User: The target is a bacterial GAF domain-containing protein.

Target sequence: MSFELQGSGTYEDVVLQAKALIEDEPELVPNMANLSALLNLTLKNINWVGFYTVQPDGNLLLGPFQGKPACIRIKAGRGVCGTALAEKKTLRVADVHAFPGHIACDSASRAEIVVPVMKDGKVYAVLDVDSPFEDRFTAEDEAFLTKIAALLAGKF

Starting minibinder: HLTPEERKQLELQELRHRLVEVAMQFYILRNRNRKTGGTPASRARLRALKAEVTALRARIAAVERQ

Predicted complex (target, then binder):
């Protein structure tokens, strides 16, 4: 029964699964790892999902994820992740090959969505999802991922 | 043979796993009941799930203090 709930149901159901998964765990790494796994079970037609954390120098460092090995360090303002951090806003990119300053960590990725994990106007991490299909991510996907990022923000 | 600390950590792992499972069921059923009004059976199940979440959190706290 509980195994059948993980990653199943509506996005509303999965947000509740995410809440239950992380609410009693204080540590960031386990929470990011489990959220990456949950999202990988939930989202169809993606090839990468995970987190980058903001470091004391203001740049991003690779955190827990699902998918192929990825870029370890991303400067603020560079690529989709670095731009989302710098602008403090979600970026939903139909084709990363058309994105100015794109960093090609995985050549198979076409669409990308990056959601800042933000609390009190400060970004602590970014949630990053890639797809091999152009224009994979919709406004509904964005609203869902924004709610997941907000849950994690409460742990910072 | 497990040390006392190892037994404690194993028990916490089992309790925390169960807590996640029960909490998932509780939140999903609560939301469903809010939308539909539920049935006498589903409302009774919701009360039981809430009681189990409360008991599991209390047990975890007690084991952590050992």
């Amino acid at each position: 029964m509980s195994f059948e709930l993980q990653g199943s149901g509506t996005y509303e159901d999965v947000v509740l699964q995410a809440k239950a998964l992380i609410e009693d765990e204080p540590e960031l790494v386990p929470n990011m790892a489990n959220l990456s796994a949950l999202l990988n079970l939930t989202l169809k037609n993606i090839n990468w999902v995970g987190f980058y954390t903001v470091q004391p120098d203001g740049n991003l460092l690779l955190g827990p994820f699902q998918g192929k090995p990825a870029c370890i360090r991303i400067k603020a303002g560079r690529g989709v992740c670095g731009t989302a951090l710098a602008e403090k806003k979600t970026l939903r990119v139909a084709d990363v090959h058309a994105f100015p300053g794109h960093i090609a960590c995985d050549s198979a990725s076409r669409a990308e969505i990056v959601v800042p994990v933000m609390k009190d106007g400060k970004v602590y991490a970014v949630l990053d999802v890639d797809s091999p299909f152009e224009d994979r991510f919709t406004a509904e996907d964005e609203a869902f991922l924004t709610k997941i990022a907000a849950l994690l923000a409460g742990k910072f | 043979h497990l040390t006392p600390e190892e037994r404690k950590q194993l028990e916490l792992q089992e309790l925390r796993h169960r807590l996640v499972e029960v909490a998932m069921q509780f939140y999903i059923l609560r939301n469903r009941n809010r939308k539909t009004g539920g049935t006498p059976a589903s409302r009774a199940r919701l009360r039981a799930l809430k009681a189990e979440v409360t008991a599991l959190r209390a047990r975890i706290a007690a084991v952590e203090r050992q």

Every structure and every effect on binding discussed here is computed by a predictive model, not measured.

Would the binder mutant L19Q/N31A/R57W be predicted to outcompete the starting design?

Reply: No, plausibly it would lose by a wide margin. In the binder's first helix, L19 rests against target D24, while N31 hydrogen-bonds to target E12 and touches L16. From the second helix, R57 forms salt bridges with target E23 and D24. Alanine and tryptophan cannot reproduce those polar links, which may be why no reliable complex emerges. The starting design remains the incumbent.

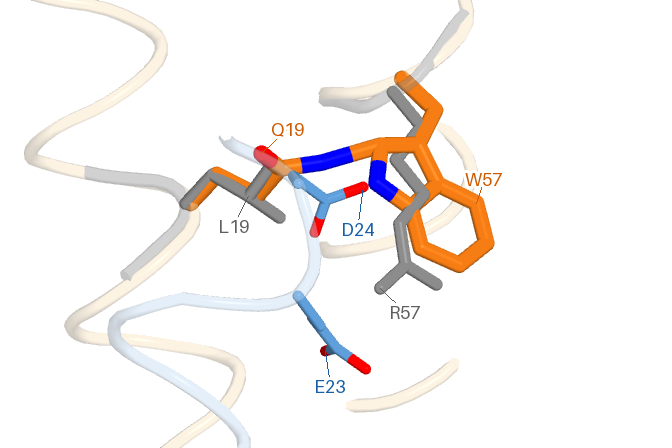
Binder R57W and L19Q near target E23 and D24, overlaid on the earlier pose, with old side chains gray, new ones orange and target residues blue. Throughout, dashed lines are the polar contacts of just the one model drawn; only those that persist from model to model count as bonds in the text.

User: Is modelled complex formation favoured or disfavoured by Q13A and K35Q?

Reply: Favoured, so this mutant becomes the incumbent. Both sites are in the first helix. Binder position 13 has no lasting contact either way, and position 35 trades a salt bridge with target E12 for a hydrogen bond. Elsewhere, binder H17 gains a hydrogen bond to the backbone of target S2, and binder I28 now meets target G7 and L16. The helix may seat better, though neither mutation can be credited alone.

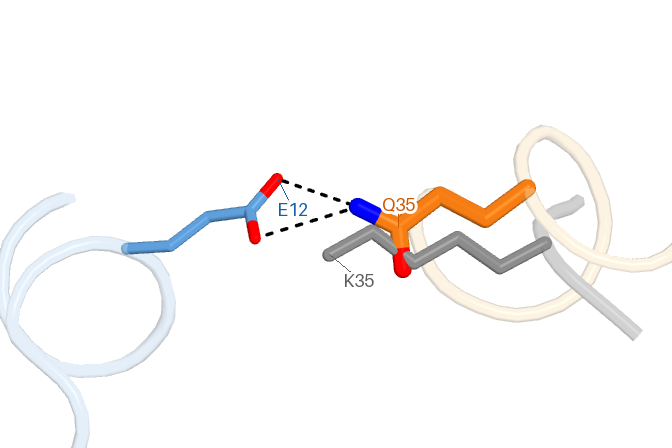
Binder K35Q beside target E12.

User: Can L19M/N31D out-bind the incumbent in the predictions?

Reply: No, it is predicted to fall far short, with no dependable placement on the target. Methionine keeps binder position 19, beside target D24, hydrophobic. Aspartate is the likelier culprit, since it replaces N31's hydrogen-bond donor with a negative charge next to the acidic target E12.

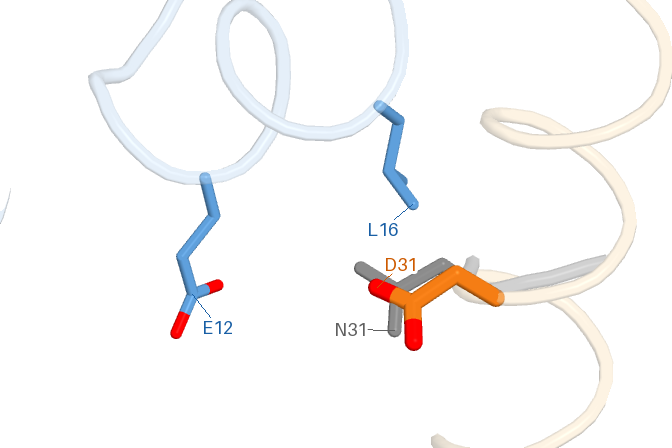
Binder N31D with target E12 and L16.

User: Might A23F/R30Y/N31Y be expected to bind more poorly?

Reply: Yes, much poorer binding is expected, and the pose becomes uncertain. Along the first helix, binder A23 only grazes target A20 and E23, R30 sits near the like-charged target K19, and N31 bonds to target E12. Any relief of charge repulsion is perhaps outweighed by crowding from three aromatic rings and the loss of N31's bond.

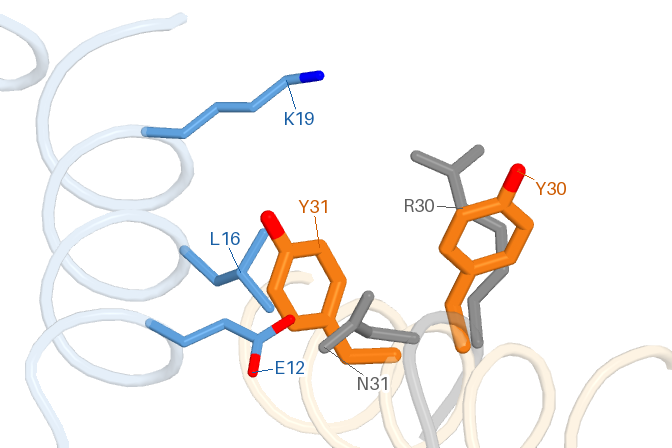
Binder N31Y and R30Y, overlaid on the earlier pose, with target E12, L16 and K19.

User: Do L10A, A23K and R57Q strengthen predicted binding?

Reply: Yes, they strengthen it in the model, and all three carry forward into the new incumbent. Binder K23 lies against target E23 and forms salt bridges with both E23 and D24, taking over from R57, whose replacement makes no stable contact. Binder position 10 stays clear of the target. Binder H17 and I28 add packing against target S2 and Q17 respectively, while binder L19 eases off target D24. The acidic pair may be better served from the main binding helix, although lysine's effect is not isolated.

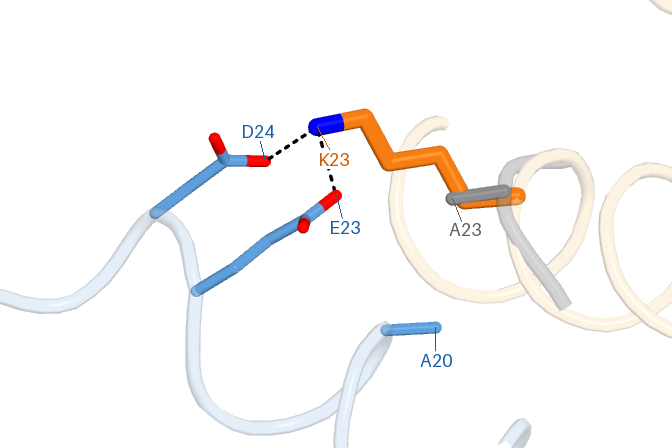
Binder A23K with target A20, E23 and D24.

User: Would V20T/K23S be predicted to outcompete the incumbent?

Reply: No, it would plausibly lose badly, as the model finds no convincing arrangement. Binder V20 nestles against the hydrophobic target F3 and L21, and threonine puts a hydroxyl there. Serine removes K23's charge, and with R57 already gone, target E23 and D24 are presumably left without a positive partner.

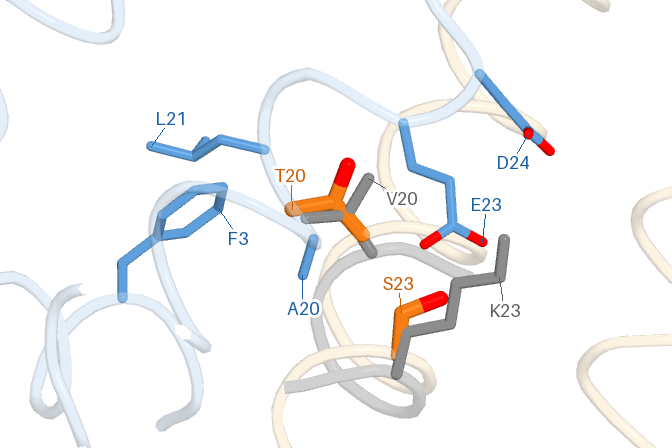
Binder V20T and K23S with target F3, A20, L21, E23 and D24.

User: Do the predictions favour or disfavour complex formation with V20T, Q25L and Q35S?

Reply: They strongly disfavour it. Binder T20 keeps target L21 but loses F3. Position 25, also in the first helix, shifts from target Q6 to L5, and serine at 35 seems too short to reach target E12. Binder H17 also lets go of target S2, and binder I28 of target Q6. A pose survives here despite V20T, hinting that K23S contributed to the previous mutant's collapse.

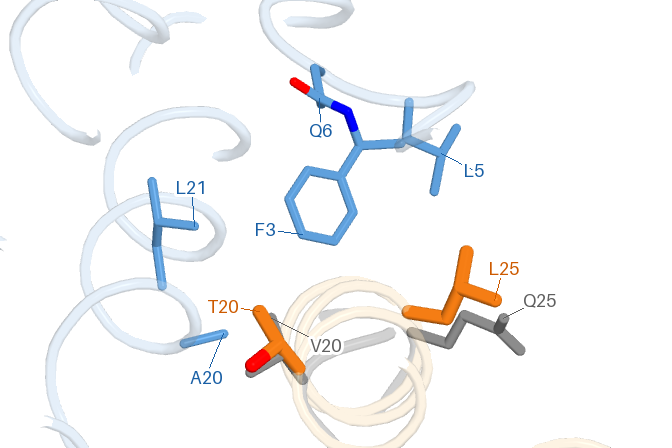
Binder V20T and Q25L with target F3, L5, Q6, A20 and L21.

User: Can K23F/Y27L be expected to out-bind the incumbent?

Reply: No, it falls well short in the prediction, without a trustworthy pose. Binder Y27, in the first helix, lies across target L16, K19, A20 and E23 and hydrogen-bonds to E23. Leucine offers less surface and no hydroxyl, and phenylalanine cannot form K23's salt bridges, so target E23 probably loses both polar partners.

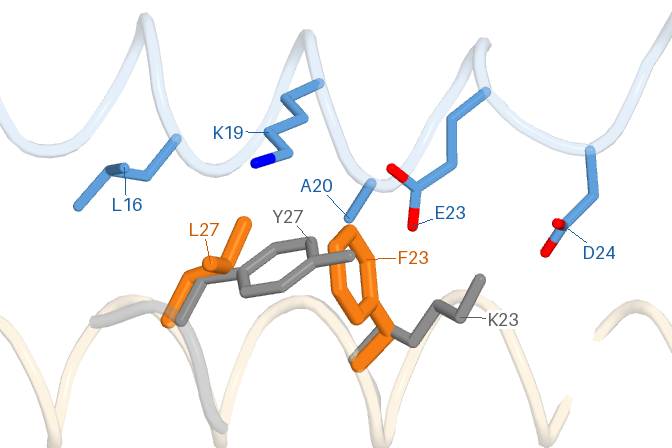
Binder Y27L and K23F, overlaid on the earlier pose, with target L16, K19, A20, E23 and D24.

User: Might M24I/I28K/N31Q be expected to bind more poorly?

Reply: Yes, far poorer binding is expected. In the middle of the binding helix, M24 covers target Q17, A20 and L21, whereas isoleucine touches L5 and Q17. Binder I28 spans target Q6, G7, D13, L16 and Q17, but lysine retains only D13. Binder R32 also loses its salt bridge to target D13. Since binder Q31 preserves the contacts with target E12 and L16, reduced central packing looks the likelier cause.

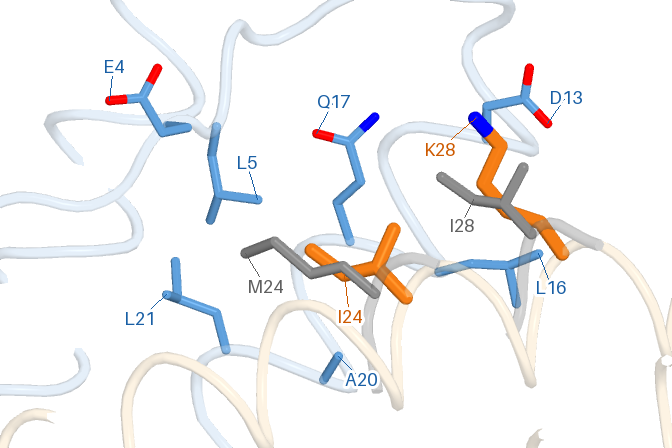
Binder M24I and I28K with target E4, L5, D13, L16, Q17, A20 and L21.

User: Do H17L, Q25L and Y27W strengthen modelled binding?

Reply: No, modelled binding gets much weaker, and the binder's position is unresolved. Binder H17 touches target M1, S2 and F3 and bonds to the S2 backbone, which a leucine side chain cannot do. Binder Q25 against target Q6 also turns nonpolar, while tryptophan is bulkier than Y27 and lacks the hydroxyl for target E23. Any of these could contribute.

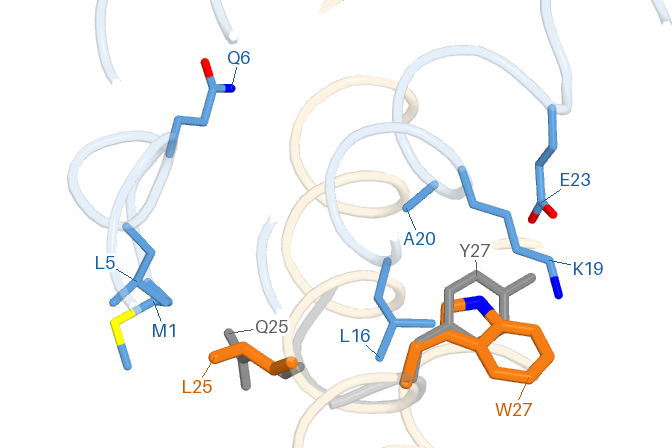
Binder Y27W and Q25L with target M1, L5, Q6, L16, K19, A20 and E23.

User: Would L19G/V20E outcompete the incumbent in the model?

Reply: No, it would plausibly lose heavily, with no credible complex predicted. Binder L19 now only brushes target D24, but glycine tends to destabilise helices. Glutamate in place of binder V20 brings a charge to the hydrophobic target F3 and L21, where shedding water would probably be costly.

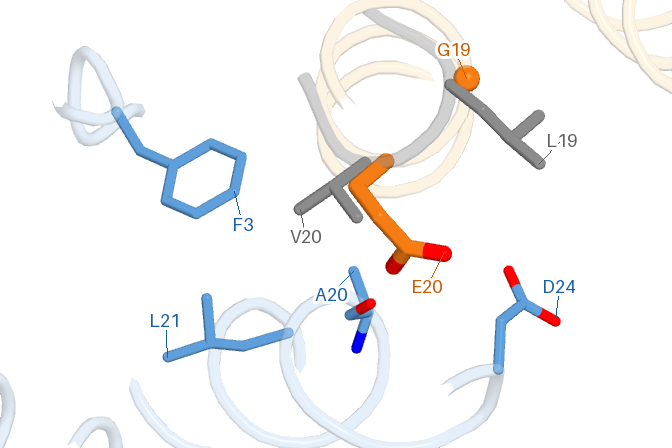
Binder V20E and L19G, overlaid on the earlier pose, with target F3, A20, L21 and D24.

User: Is predicted complex formation favoured or disfavoured by Q25R and T54A?

Reply: Neither; it is predicted to be about the same, so the incumbent stays. Arginine at binder position 25 keeps the contact with target Q6 and adds a hydrogen bond, with no evident net gain. Binder position 54, in the second helix, has no persistent target contact before or after.

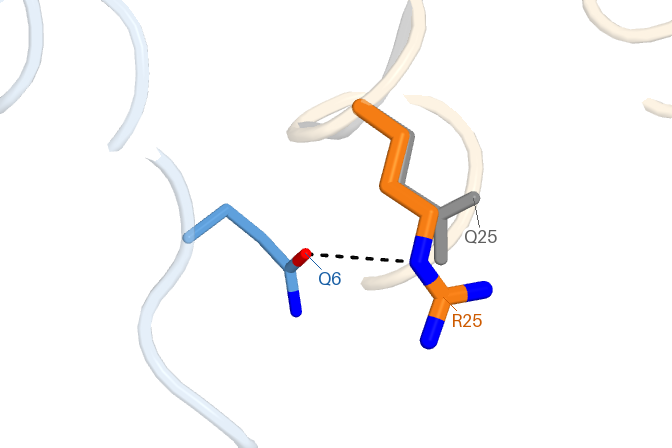
Binder Q25R beside target Q6.

User: Can K23M/M24A be predicted to out-bind the incumbent?

Reply: No, it falls far behind in the model and has no settled pose. Methionine roughly matches binder K23 in length but carries no charge for target E23 and D24. Alanine removes most of the bulk that binder M24 lays over target Q17, A20 and L21. Charge pairing and packing probably both suffer.

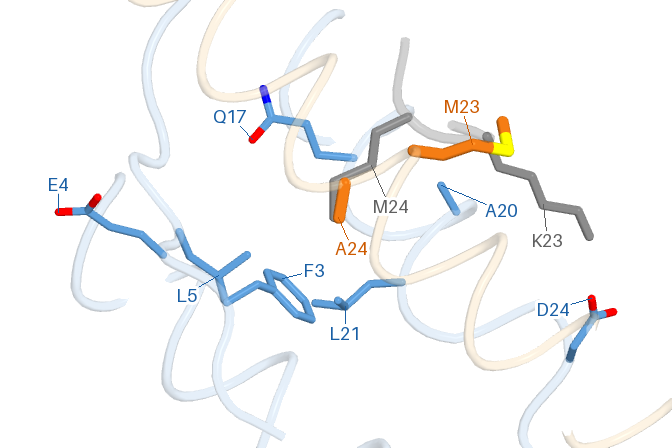
Binder M24A and K23M with target F3, E4, L5, Q17, A20, L21 and D24.

User: Might L19V/E21L be expected to bind more poorly?

Reply: Yes, poorer binding is expected. Both first-helix sites are marginal. Binder position 19 skims target D24 either way, and position 21 moves from grazing target S2, F3 and E4 to grazing Q6. Their own contacts explain little, but binder H17 loses its hold on target M1 and S2, including the backbone bond, suggesting an indirect effect.

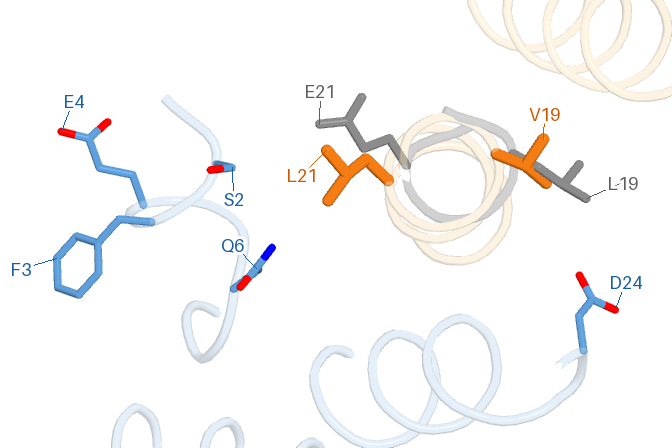
Binder E21L and L19V with target S2, F3, E4, Q6 and D24.

User: Do K23T and Q25H strengthen predicted binding?

Reply: No, predicted binding weakens sharply, and no reliable pose remains. Short, neutral threonine cannot replace binder K23's salt bridges to target E23 and D24. That seems the likelier cause, though histidine may also disturb binder Q25's contact with target Q6.

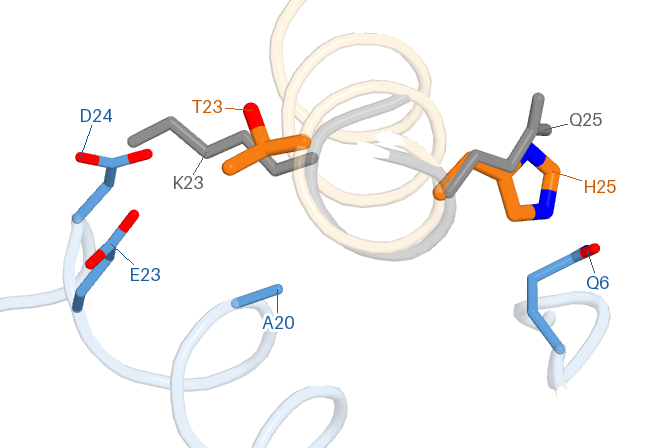
Binder K23T and Q25H, overlaid on the earlier pose, with target Q6, A20, E23 and D24.

User: Would E21D/M24R/Q25S be expected to outcompete the incumbent?

Reply: No, plausibly it would lose. Binder D21 settles against target S2, but R24 keeps only target Q17, giving up the hydrophobic A20 and L21, and S25 no longer reaches target Q6. Binder H17 loses target M1 and the S2 backbone bond, and binder V20 loses target F3. The one added contact apparently cannot compensate.

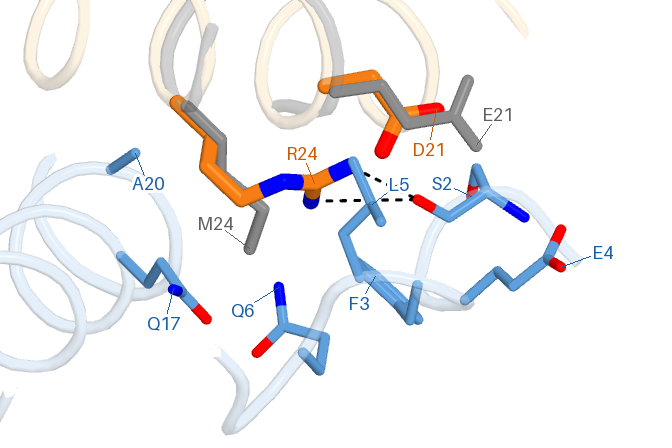
Binder M24R and E21D with target S2, F3, E4, L5, Q6, Q17 and A20.

User: Is modelled complex formation favoured or disfavoured by H17M and K23Q?

Reply: Heavily disfavoured, with the predicted placement in doubt. Methionine cannot make binder H17's side-chain hydrogen bond to target S2. Glutamine can donate hydrogen bonds, but lacks binder K23's charge for target E23 and D24. Two polar anchors are probably compromised together.

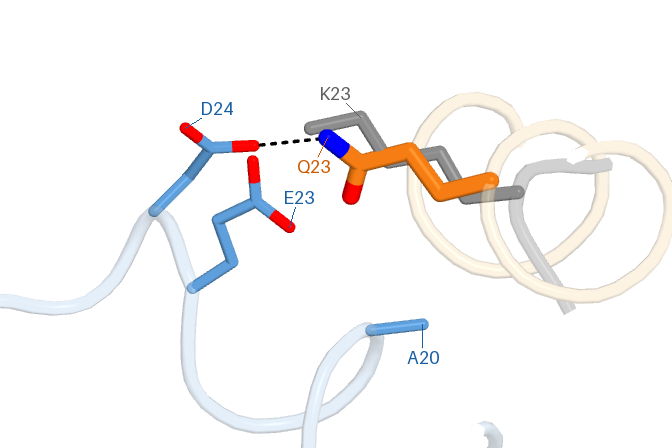
Binder K23Q with target A20, E23 and D24.

User: Can E21R/K23N out-bind the incumbent in the predictions?

Reply: No, it is predicted to fall far short, again without a believable pose. Asparagine removes binder K23's charge and reach. Arginine adds a positive charge at binder position 21, but that site faces target S2, F3 and E4, so it probably cannot stand in at target E23 and D24.

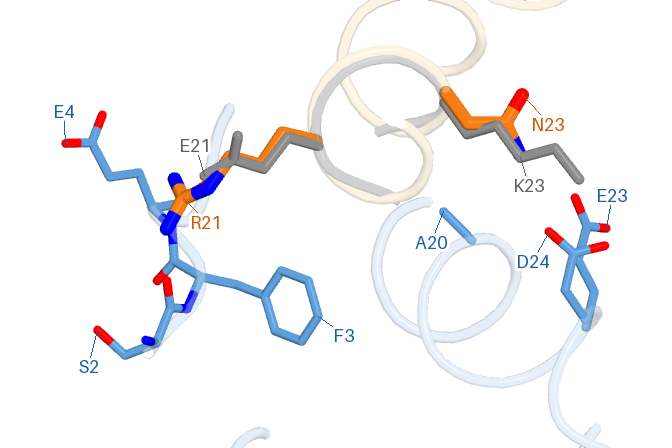
Binder K23N and E21R, overlaid on the earlier pose, with target S2, F3, E4, A20, E23 and D24.

User: Which design comes out best overall?

Reply: The one carrying L10A, Q13A, A23K, K35Q and R57Q. It is predicted to bind far better than the starting design, with a confidently modelled interface.

Final sequence: HLTPEERKQAELAELRHRLVEVKMQFYILRNRNRQTGGTPASRARLRALKAEVTALQARIAAVERQ

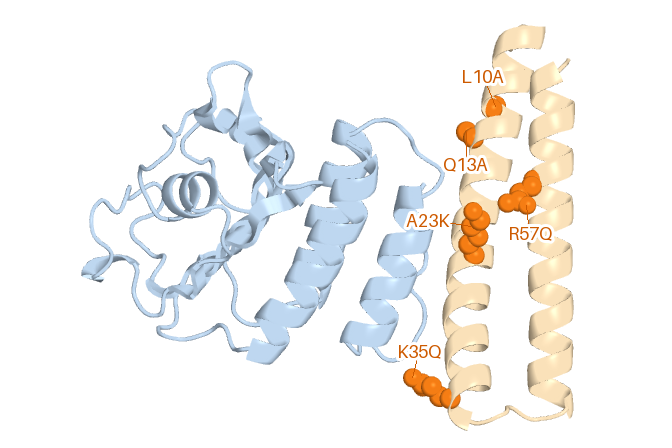
The whole final complex, with the target pale blue, the binder pale orange and side chains that differ from the start as orange spheres.

User: What does this target want from a binder?

Reply: The predictions favour one helix with a hydrophobic centre and polar anchors around it, though mutations came in groups, so individual roles are inferred. The centre is binder V20 on target F3 and L21, M24 on target Q17, A20 and L21, and I28 across target Q6, G7, D13, L16 and Q17. Binder Y27 adds a ring over target L16, K19 and A20 and a hydroxyl for E23.

They also favour a long, positive side chain for target E23 and D24, best supplied here by binder K23. At one end, binder H17 bonds to the target S2 backbone. At the other, the neutral amides of binder N31 and Q35 meet target E12, and binder R32 pairs with target D13. Binder position 25 accepts a long polar side chain, glutamine or arginine, against target Q6.

The predictions argue against leaving target E23 and D24 without a positive partner, putting charged or smaller residues in the hydrophobic centre, placing an acid beside target E12, or disturbing binder H17's hold on the target's N-terminus.